Scientist: The target is a Holliday junction resolvase, an enzyme that cuts four-way DNA junctions. Its sequence, possibly just one domain, is: MTKTPSYVLGRAREHSLRYKLIREGWFCIRCQGSAGGMPSANIKPVDLIAVRKGAVSFIQVSKRLNDISDEERKELRRLGRKYGARPVIAYKIGNDWMMKSIR

The starting nanobody, numbered sequentially rather than by an antibody scheme, is: EVQLQESGGGLVQAGGSLRLSCAASGSIAGVKIIGWYRQAPGKQREVVAVIFSDGIAAYVDSVKGRFTISRDNAKNTVYLQMNSLKPEDTAVYYCNVLGIPNGRLGEWGKGTLVTVSS

Co-folded model of the target and the binder:
Amino acid sequence: MTKTPSYVLGRAREHSLRYKLIREGWFCIRCQGSAGGMPSANIKPVDLIAVRKGAVSFIQVSKRLNDISDEERKELRRLGRKYGARPVIAYKIGNDWMMKSIR
Amino acid sequence: EVQLQESGGGLVQAGGSLRLSCAASGSIAGVKIIGWYRQAPGKQREVVAVIFSDGIAAYVDSVKGRFTISRDNAKNTVYLQMNSLKPEDTAVYYCNVLGIPNGRLGEWGKGTLVTVSS
């Protein structure tokens, strides 16, 4: 079995979380997917935008919470303030998704 | 709090187009996020598209490429251009303000009915 490249694993994590959120009743899109399509919601470095009722979250997805640097957290908070969204880091502990608001 | 009123719905055949309007009672220039929602019979109200204050927009997959949300701050109006309509787009459409502190929504309007016949 060939090893999966890390960018593919990162993309798979984003899809996994997106599917979970959709099953739970969230509107959720991946921000990366503008290539070849109409650009919308391309707010780098935000990985996912999730909406439920009136709440809007900008989600950065990582393997571990501490993989997201202080500089990255500062930028995610800035984008949240700019656009009116909650800045959130999503990461896994075991098979469970954890969501941390970093306002 | 800005009050929003929906209009522009109607009966249209599959493949057709409609433009919905969401007229605000006051200025929307400072409103960071406005969204369109829809509620099909027997279903929960779901978000369809959102637009941010600078015009960046996001769409659910089922309407991406067919629907365009836009805002005209000078007219205090948000639009939903719906092209290539399908019977599954049949619903009452609503607009609302999102991103209010604590995740609240503004008050719902009466909505505007869109019926897409096959």

Where is the site?

Colleague: It spans the target's strand residues F27, V56 and F58, nearby loops, and a helix end carrying K82 and Y83. All three binder CDRs and part of the framework meet it. Every structure and binding verdict here is computed, not measured.

Scientist: The first candidate changes the binder's I to M at position 33, I to G at 100 and L to Q at 105. What happens?

Colleague: Binding is predicted to improve, so this becomes the parent that later changes build on. In CDR1, M33 keeps isoleucine's contacts with target V56 and Y83 and adds F58, plausibly through its longer reach. In CDR3, G100 gives up a faint contact and Q105 loses target K53. Binder K32 and G103 gain hydrogen bonds to the target backbone. No single change can take the credit.

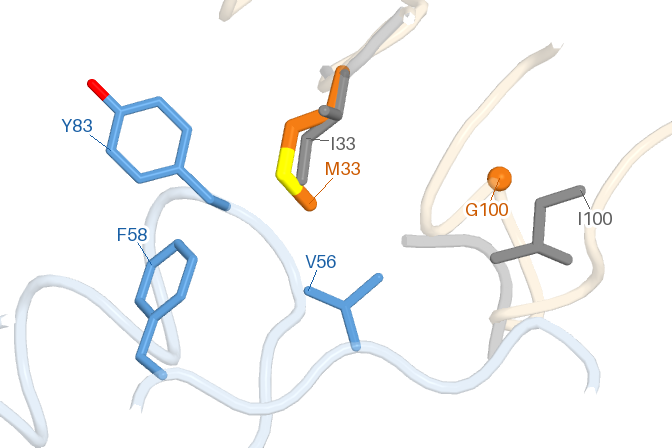
Changes at 33 and 100 near target V56, F58 and Y83, with the old binder overlaid on the new pose (old side chains gray, new orange, target blue). The close-ups each come from a single predicted structure, whose polar contacts are dashed; the description keeps to bonds found in a majority of the models.

Scientist: What about I to L at position 34 with F to L at 52?

Colleague: The pair is predicted to improve binding and is carried forward. Neither residue at 34 steadily contacts the target. In CDR2, F52 lay against target I43, I49, F58 and Y83, while L52 keeps only Y83. Binder V47 and G99 gain contacts, so a smaller side chain may let the surfaces settle together.

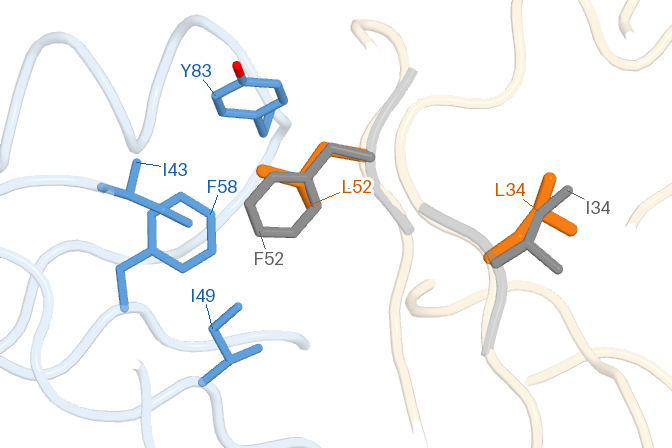
F to L at 52 and I to L at 34, with target I43, I49, F58 and Y83.

Scientist: And M to I at position 33, D to G at 54 and G to R at 99?

Colleague: They are predicted to impair binding greatly. Binder D54 had a salt bridge to target K82 and a hydrogen bond to Y83, and glycine makes neither. I33 also loses Y83. R99 hydrogen-bonds to the backbone of target G54 and G84, apparently without compensating.

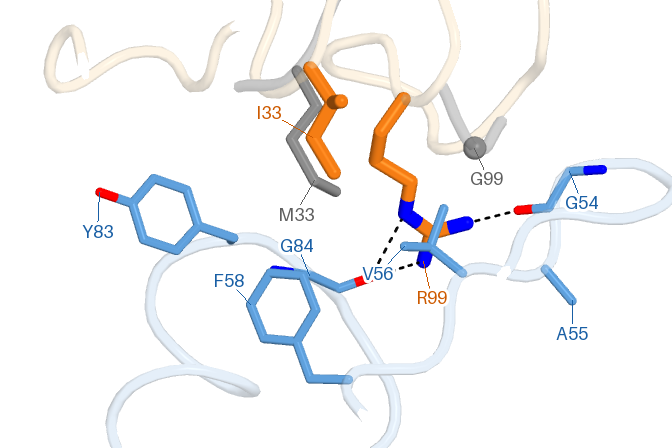
M to I at 33 and G to R at 99, with target G54, V56, F58, Y83 and G84.

Scientist: How does L to R at position 52 fare alone?

Colleague: It is predicted to impair binding severely. Leucine rested against target Y83, whereas arginine yields no reliable placement of the binder. A long, positive side chain probably suits this greasy spot near target K82 poorly.

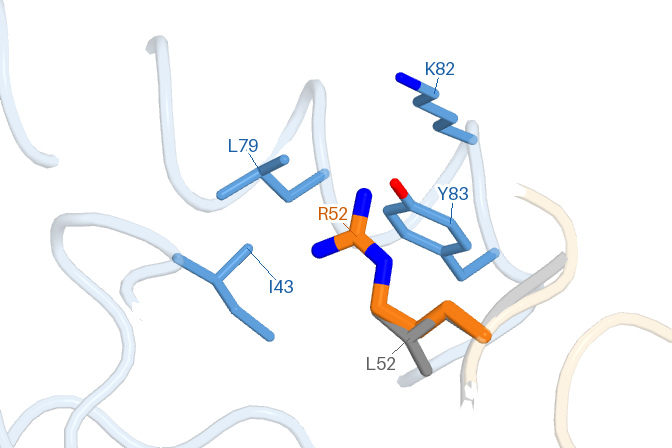
L to R at 52, overlaid on the parent's pose, with target I43, L79, K82 and Y83.

Scientist: Take S to D at position 53, Y to H at 59 and Q to D at 105.

Colleague: Here the prediction is much impaired binding. The original residues only graze the target, and the new complex is too uncertain to interpret, so contacts don't explain the loss.

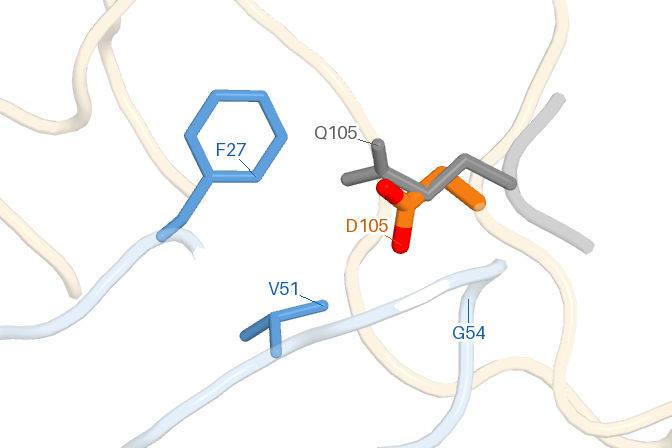
Q to D at 105, overlaid on the parent's pose, with target F27, V51 and G54.

Scientist: What of D to N at position 54, A to Y at 58 and L to I at 98?

Colleague: Together they are predicted to impair binding sharply. N54 keeps the hydrogen bond to target Y83 but loses the salt bridge. I98 still meets target V51. The bulkier Y58 reaches target C31 and I49, yet binder A57 loses its backbone hydrogen bond to target A41, suggesting that CDR2 is nudged aside.

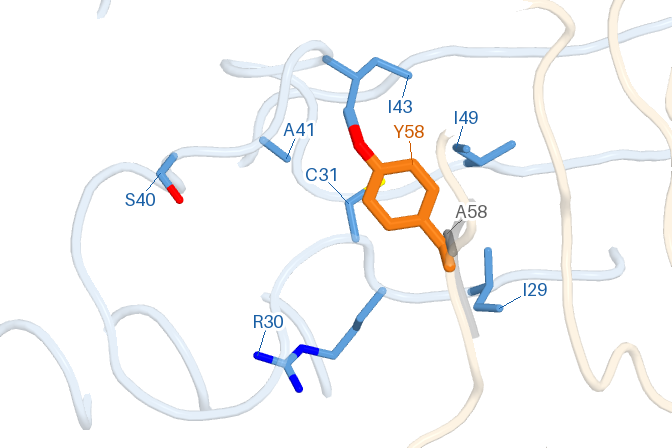
A to Y at 58, with target I29, C31, A41, I43 and I49.

Scientist: Does R to M at position 104 matter?

Colleague: Predicted binding is essentially unchanged, and the parent stays. Arginine brushes target K53 and G54, and methionine only G54, so this CDR3 side chain seems peripheral.

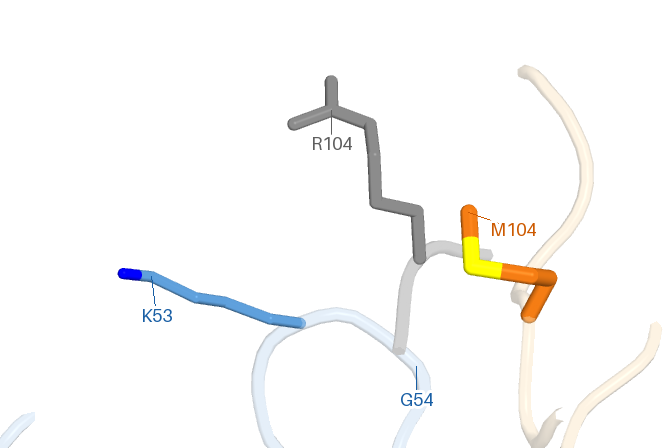
R to M at 104, with target K53 and G54.

Scientist: And I to V at position 56?

Colleague: That is predicted to impair binding. The binder's I56 nestles against target A41 and I43. Valine, one carbon shorter, loses A41 and only skims I43, probably leaving a gap against that loop.

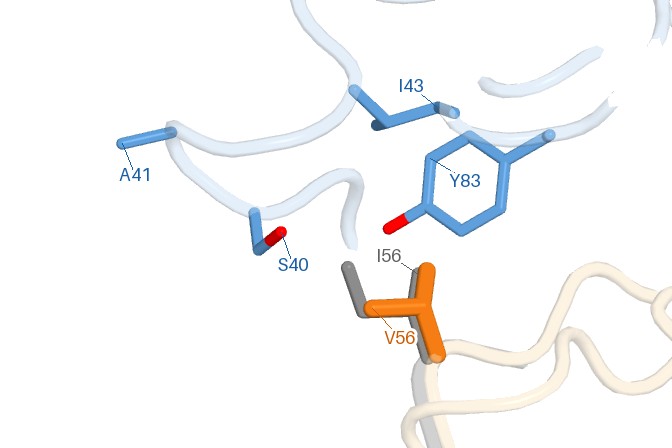
I to V at 56, with target S40, A41, I43 and Y83.

Scientist: Consider L to I at position 52, L to F at 98 and G to Y at 99.

Colleague: Binding is predicted to be greatly impaired. The binder shifts, I52 hardly reaches target Y83, and Y99 loses glycine's backbone hydrogen bond to target G54. F98 still meets target V51. Altered branching or added bulk could each be responsible.

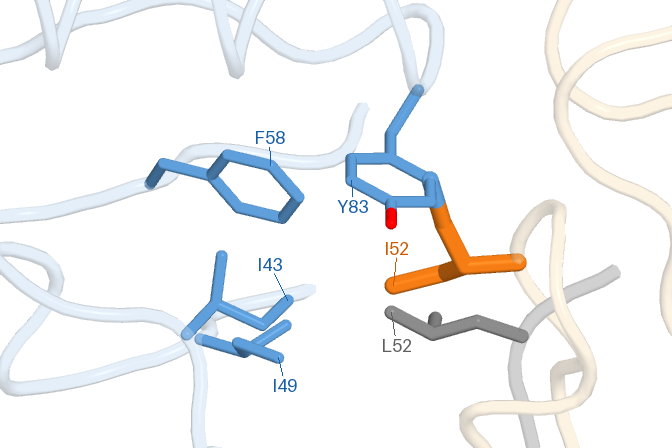
L to I at 52, with target I43, I49, F58 and Y83.

Scientist: What does D to N at position 54 do by itself?

Colleague: It is predicted to impair binding drastically. Aspartate engaged target K82 and Y83, but with asparagine no dependable pose emerges. The two are nearly the same size, which points to the negative charge as the important feature.

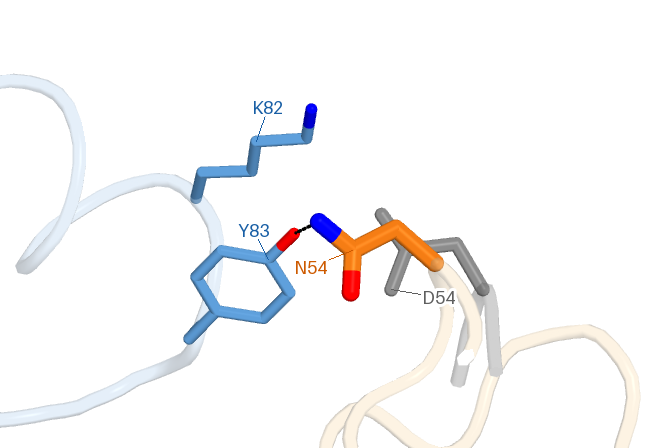
D to N at 54, with target K82 and Y83.

Scientist: How about S to R at position 53 with D to L at 54?

Colleague: Again, heavily impaired binding is predicted. S53 only brushed target Y83, and the new pose is uncertain. Leucine cannot form aspartate's salt bridge, and arginine may add repulsion near target K82.

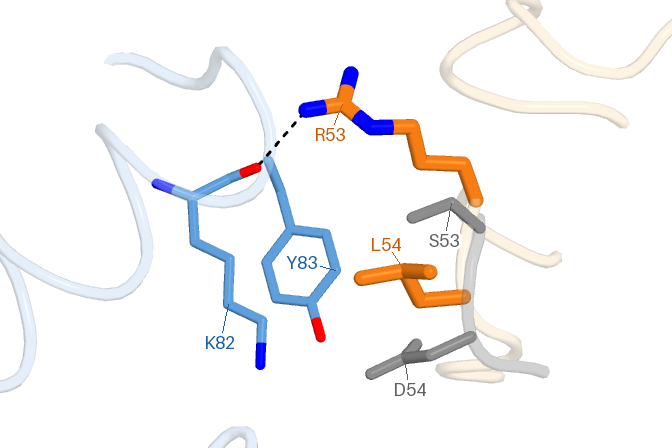
S to R at 53 and D to L at 54, with target K82 and Y83.

Scientist: And G to S at position 99?

Colleague: Serine is predicted to improve binding, giving a new parent. Glycine's backbone hydrogen bond to target G54 gives way to a bond from S99 to the backbone of target Y83. Binder Q105 gains hydrogen bonds to the backbone of target R52 and G54, though binder K32 loses its bond to K82. A small polar side chain seems to help seat CDR3.

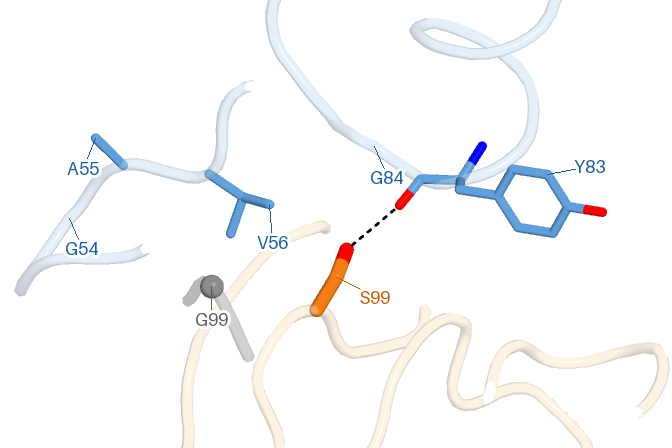
G to S at 99, with target G54, V56, Y83 and G84.

Scientist: What comes of V to M at position 50 with L to I at 52?

Colleague: The combination is predicted to impair binding substantially. M50 reaches target F27 and I49 more firmly than valine, but I52 loses target I43, which leucine touches in this parent. The binder shifts, pulling its Y37 and R45 off target F27, perhaps through crowding.

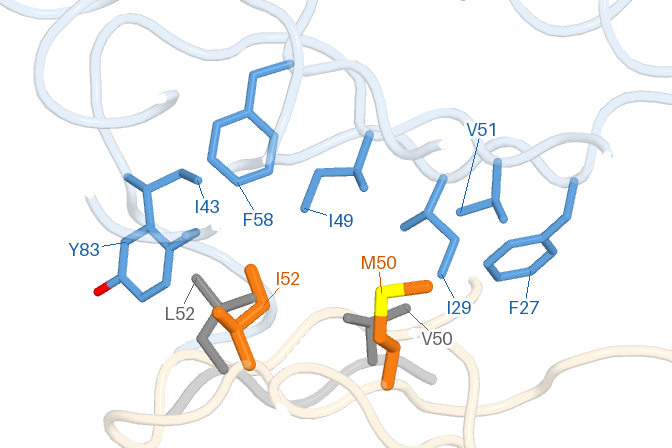
V to M at 50 and L to I at 52, with target F27, I43, I49 and Y83.

Scientist: Take M to I at position 33, D to G at 54 and Q to G at 105.

Colleague: Predictions show badly impaired binding. I33 loses target V56, and the glycines forfeit D54's salt bridge and hydrogen bond and Q105's bonds to the target backbone. Their separate costs are unknown.

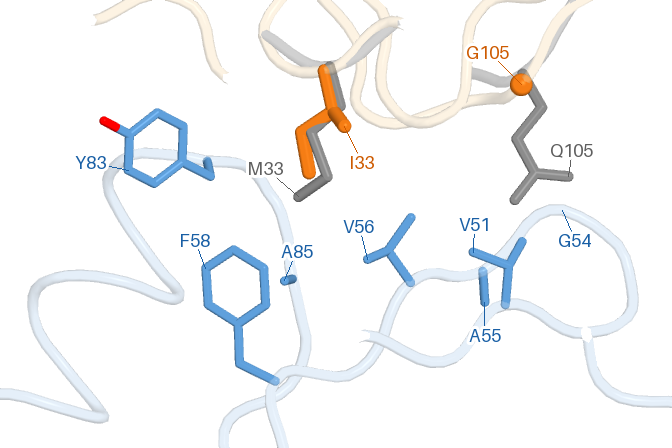
M to I at 33 and Q to G at 105, with target G54, V56, F58 and Y83.

Scientist: And L to Q at position 52, S to G at 53 and L to T at 98?

Colleague: These are predicted to impair binding markedly. The leucines covered target I43, Y83 and V51, and the candidate has no trustworthy pose. More polar replacements probably match those hydrophobic surfaces poorly.

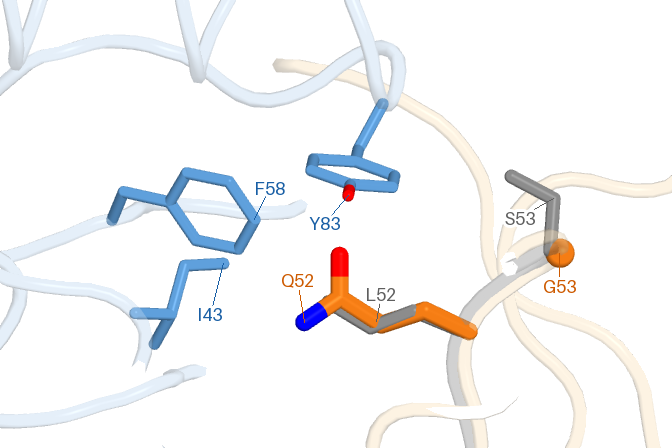
L to Q at 52 and S to G at 53, overlaid on the parent's pose, with target I43, F58 and Y83.

Scientist: What about L to G at position 52 alone?

Colleague: Glycine is predicted to impair binding greatly. It loses target I43 and scarcely meets Y83, while binder M33 loses target V56. Removing the side chain probably leaves a hollow and loosens its surroundings.

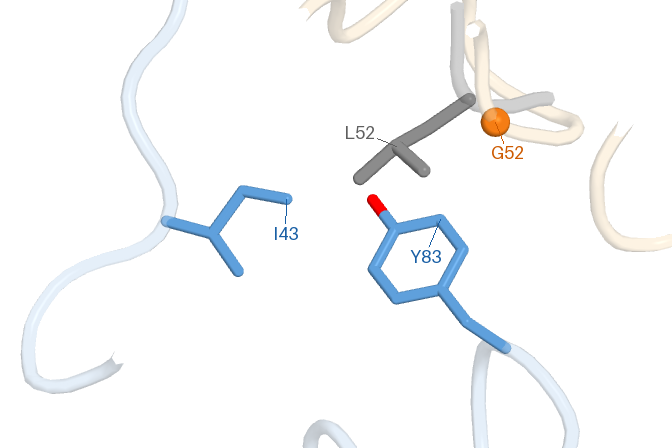
L to G at 52, with target I43 and Y83.

Scientist: Which design is best overall?

Colleague: The parent carrying M33, L34, L52, S99, G100 and Q105. It is predicted to bind far better than the start, with a confidently modelled interface: EVQLQESGGGLVQAGGSLRLSCAASGSIAGVKMLGWYRQAPGKQREVVAVILSDGIAAYVDSVKGRFTISRDNAKNTVYLQMNSLKPEDTAVYYCNVLSGPNGRQGEWGKGTLVTVSS

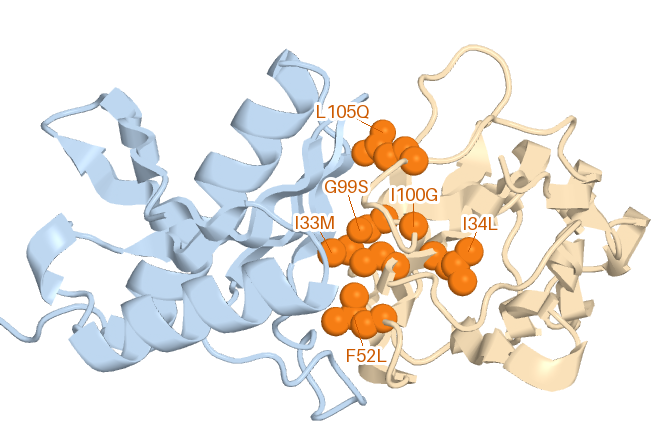
The final complex, target pale blue and binder pale orange, with side chains differing from the start as orange spheres.

Scientist: So what does this target want from a binder?

Colleague: The predictions favor hydrophobic cover around target Y83 with a negative charge beside K82. On the binder, that means leucine at 52, aspartate at 54 and isoleucine at 56 against target A41 and I43. Small, polar serine suits 99, where it bonds to the target backbone. M33 and Q105 make useful-looking contacts, though neither is tested alone, and L98 and the framework cover target V51 and F27. Position 104 tolerates methionine. The predictions argue against neutralizing 54, shortening 56, or putting arginine or glycine at 52, and, less certainly, against isoleucine at 52 or bulky residues at 99.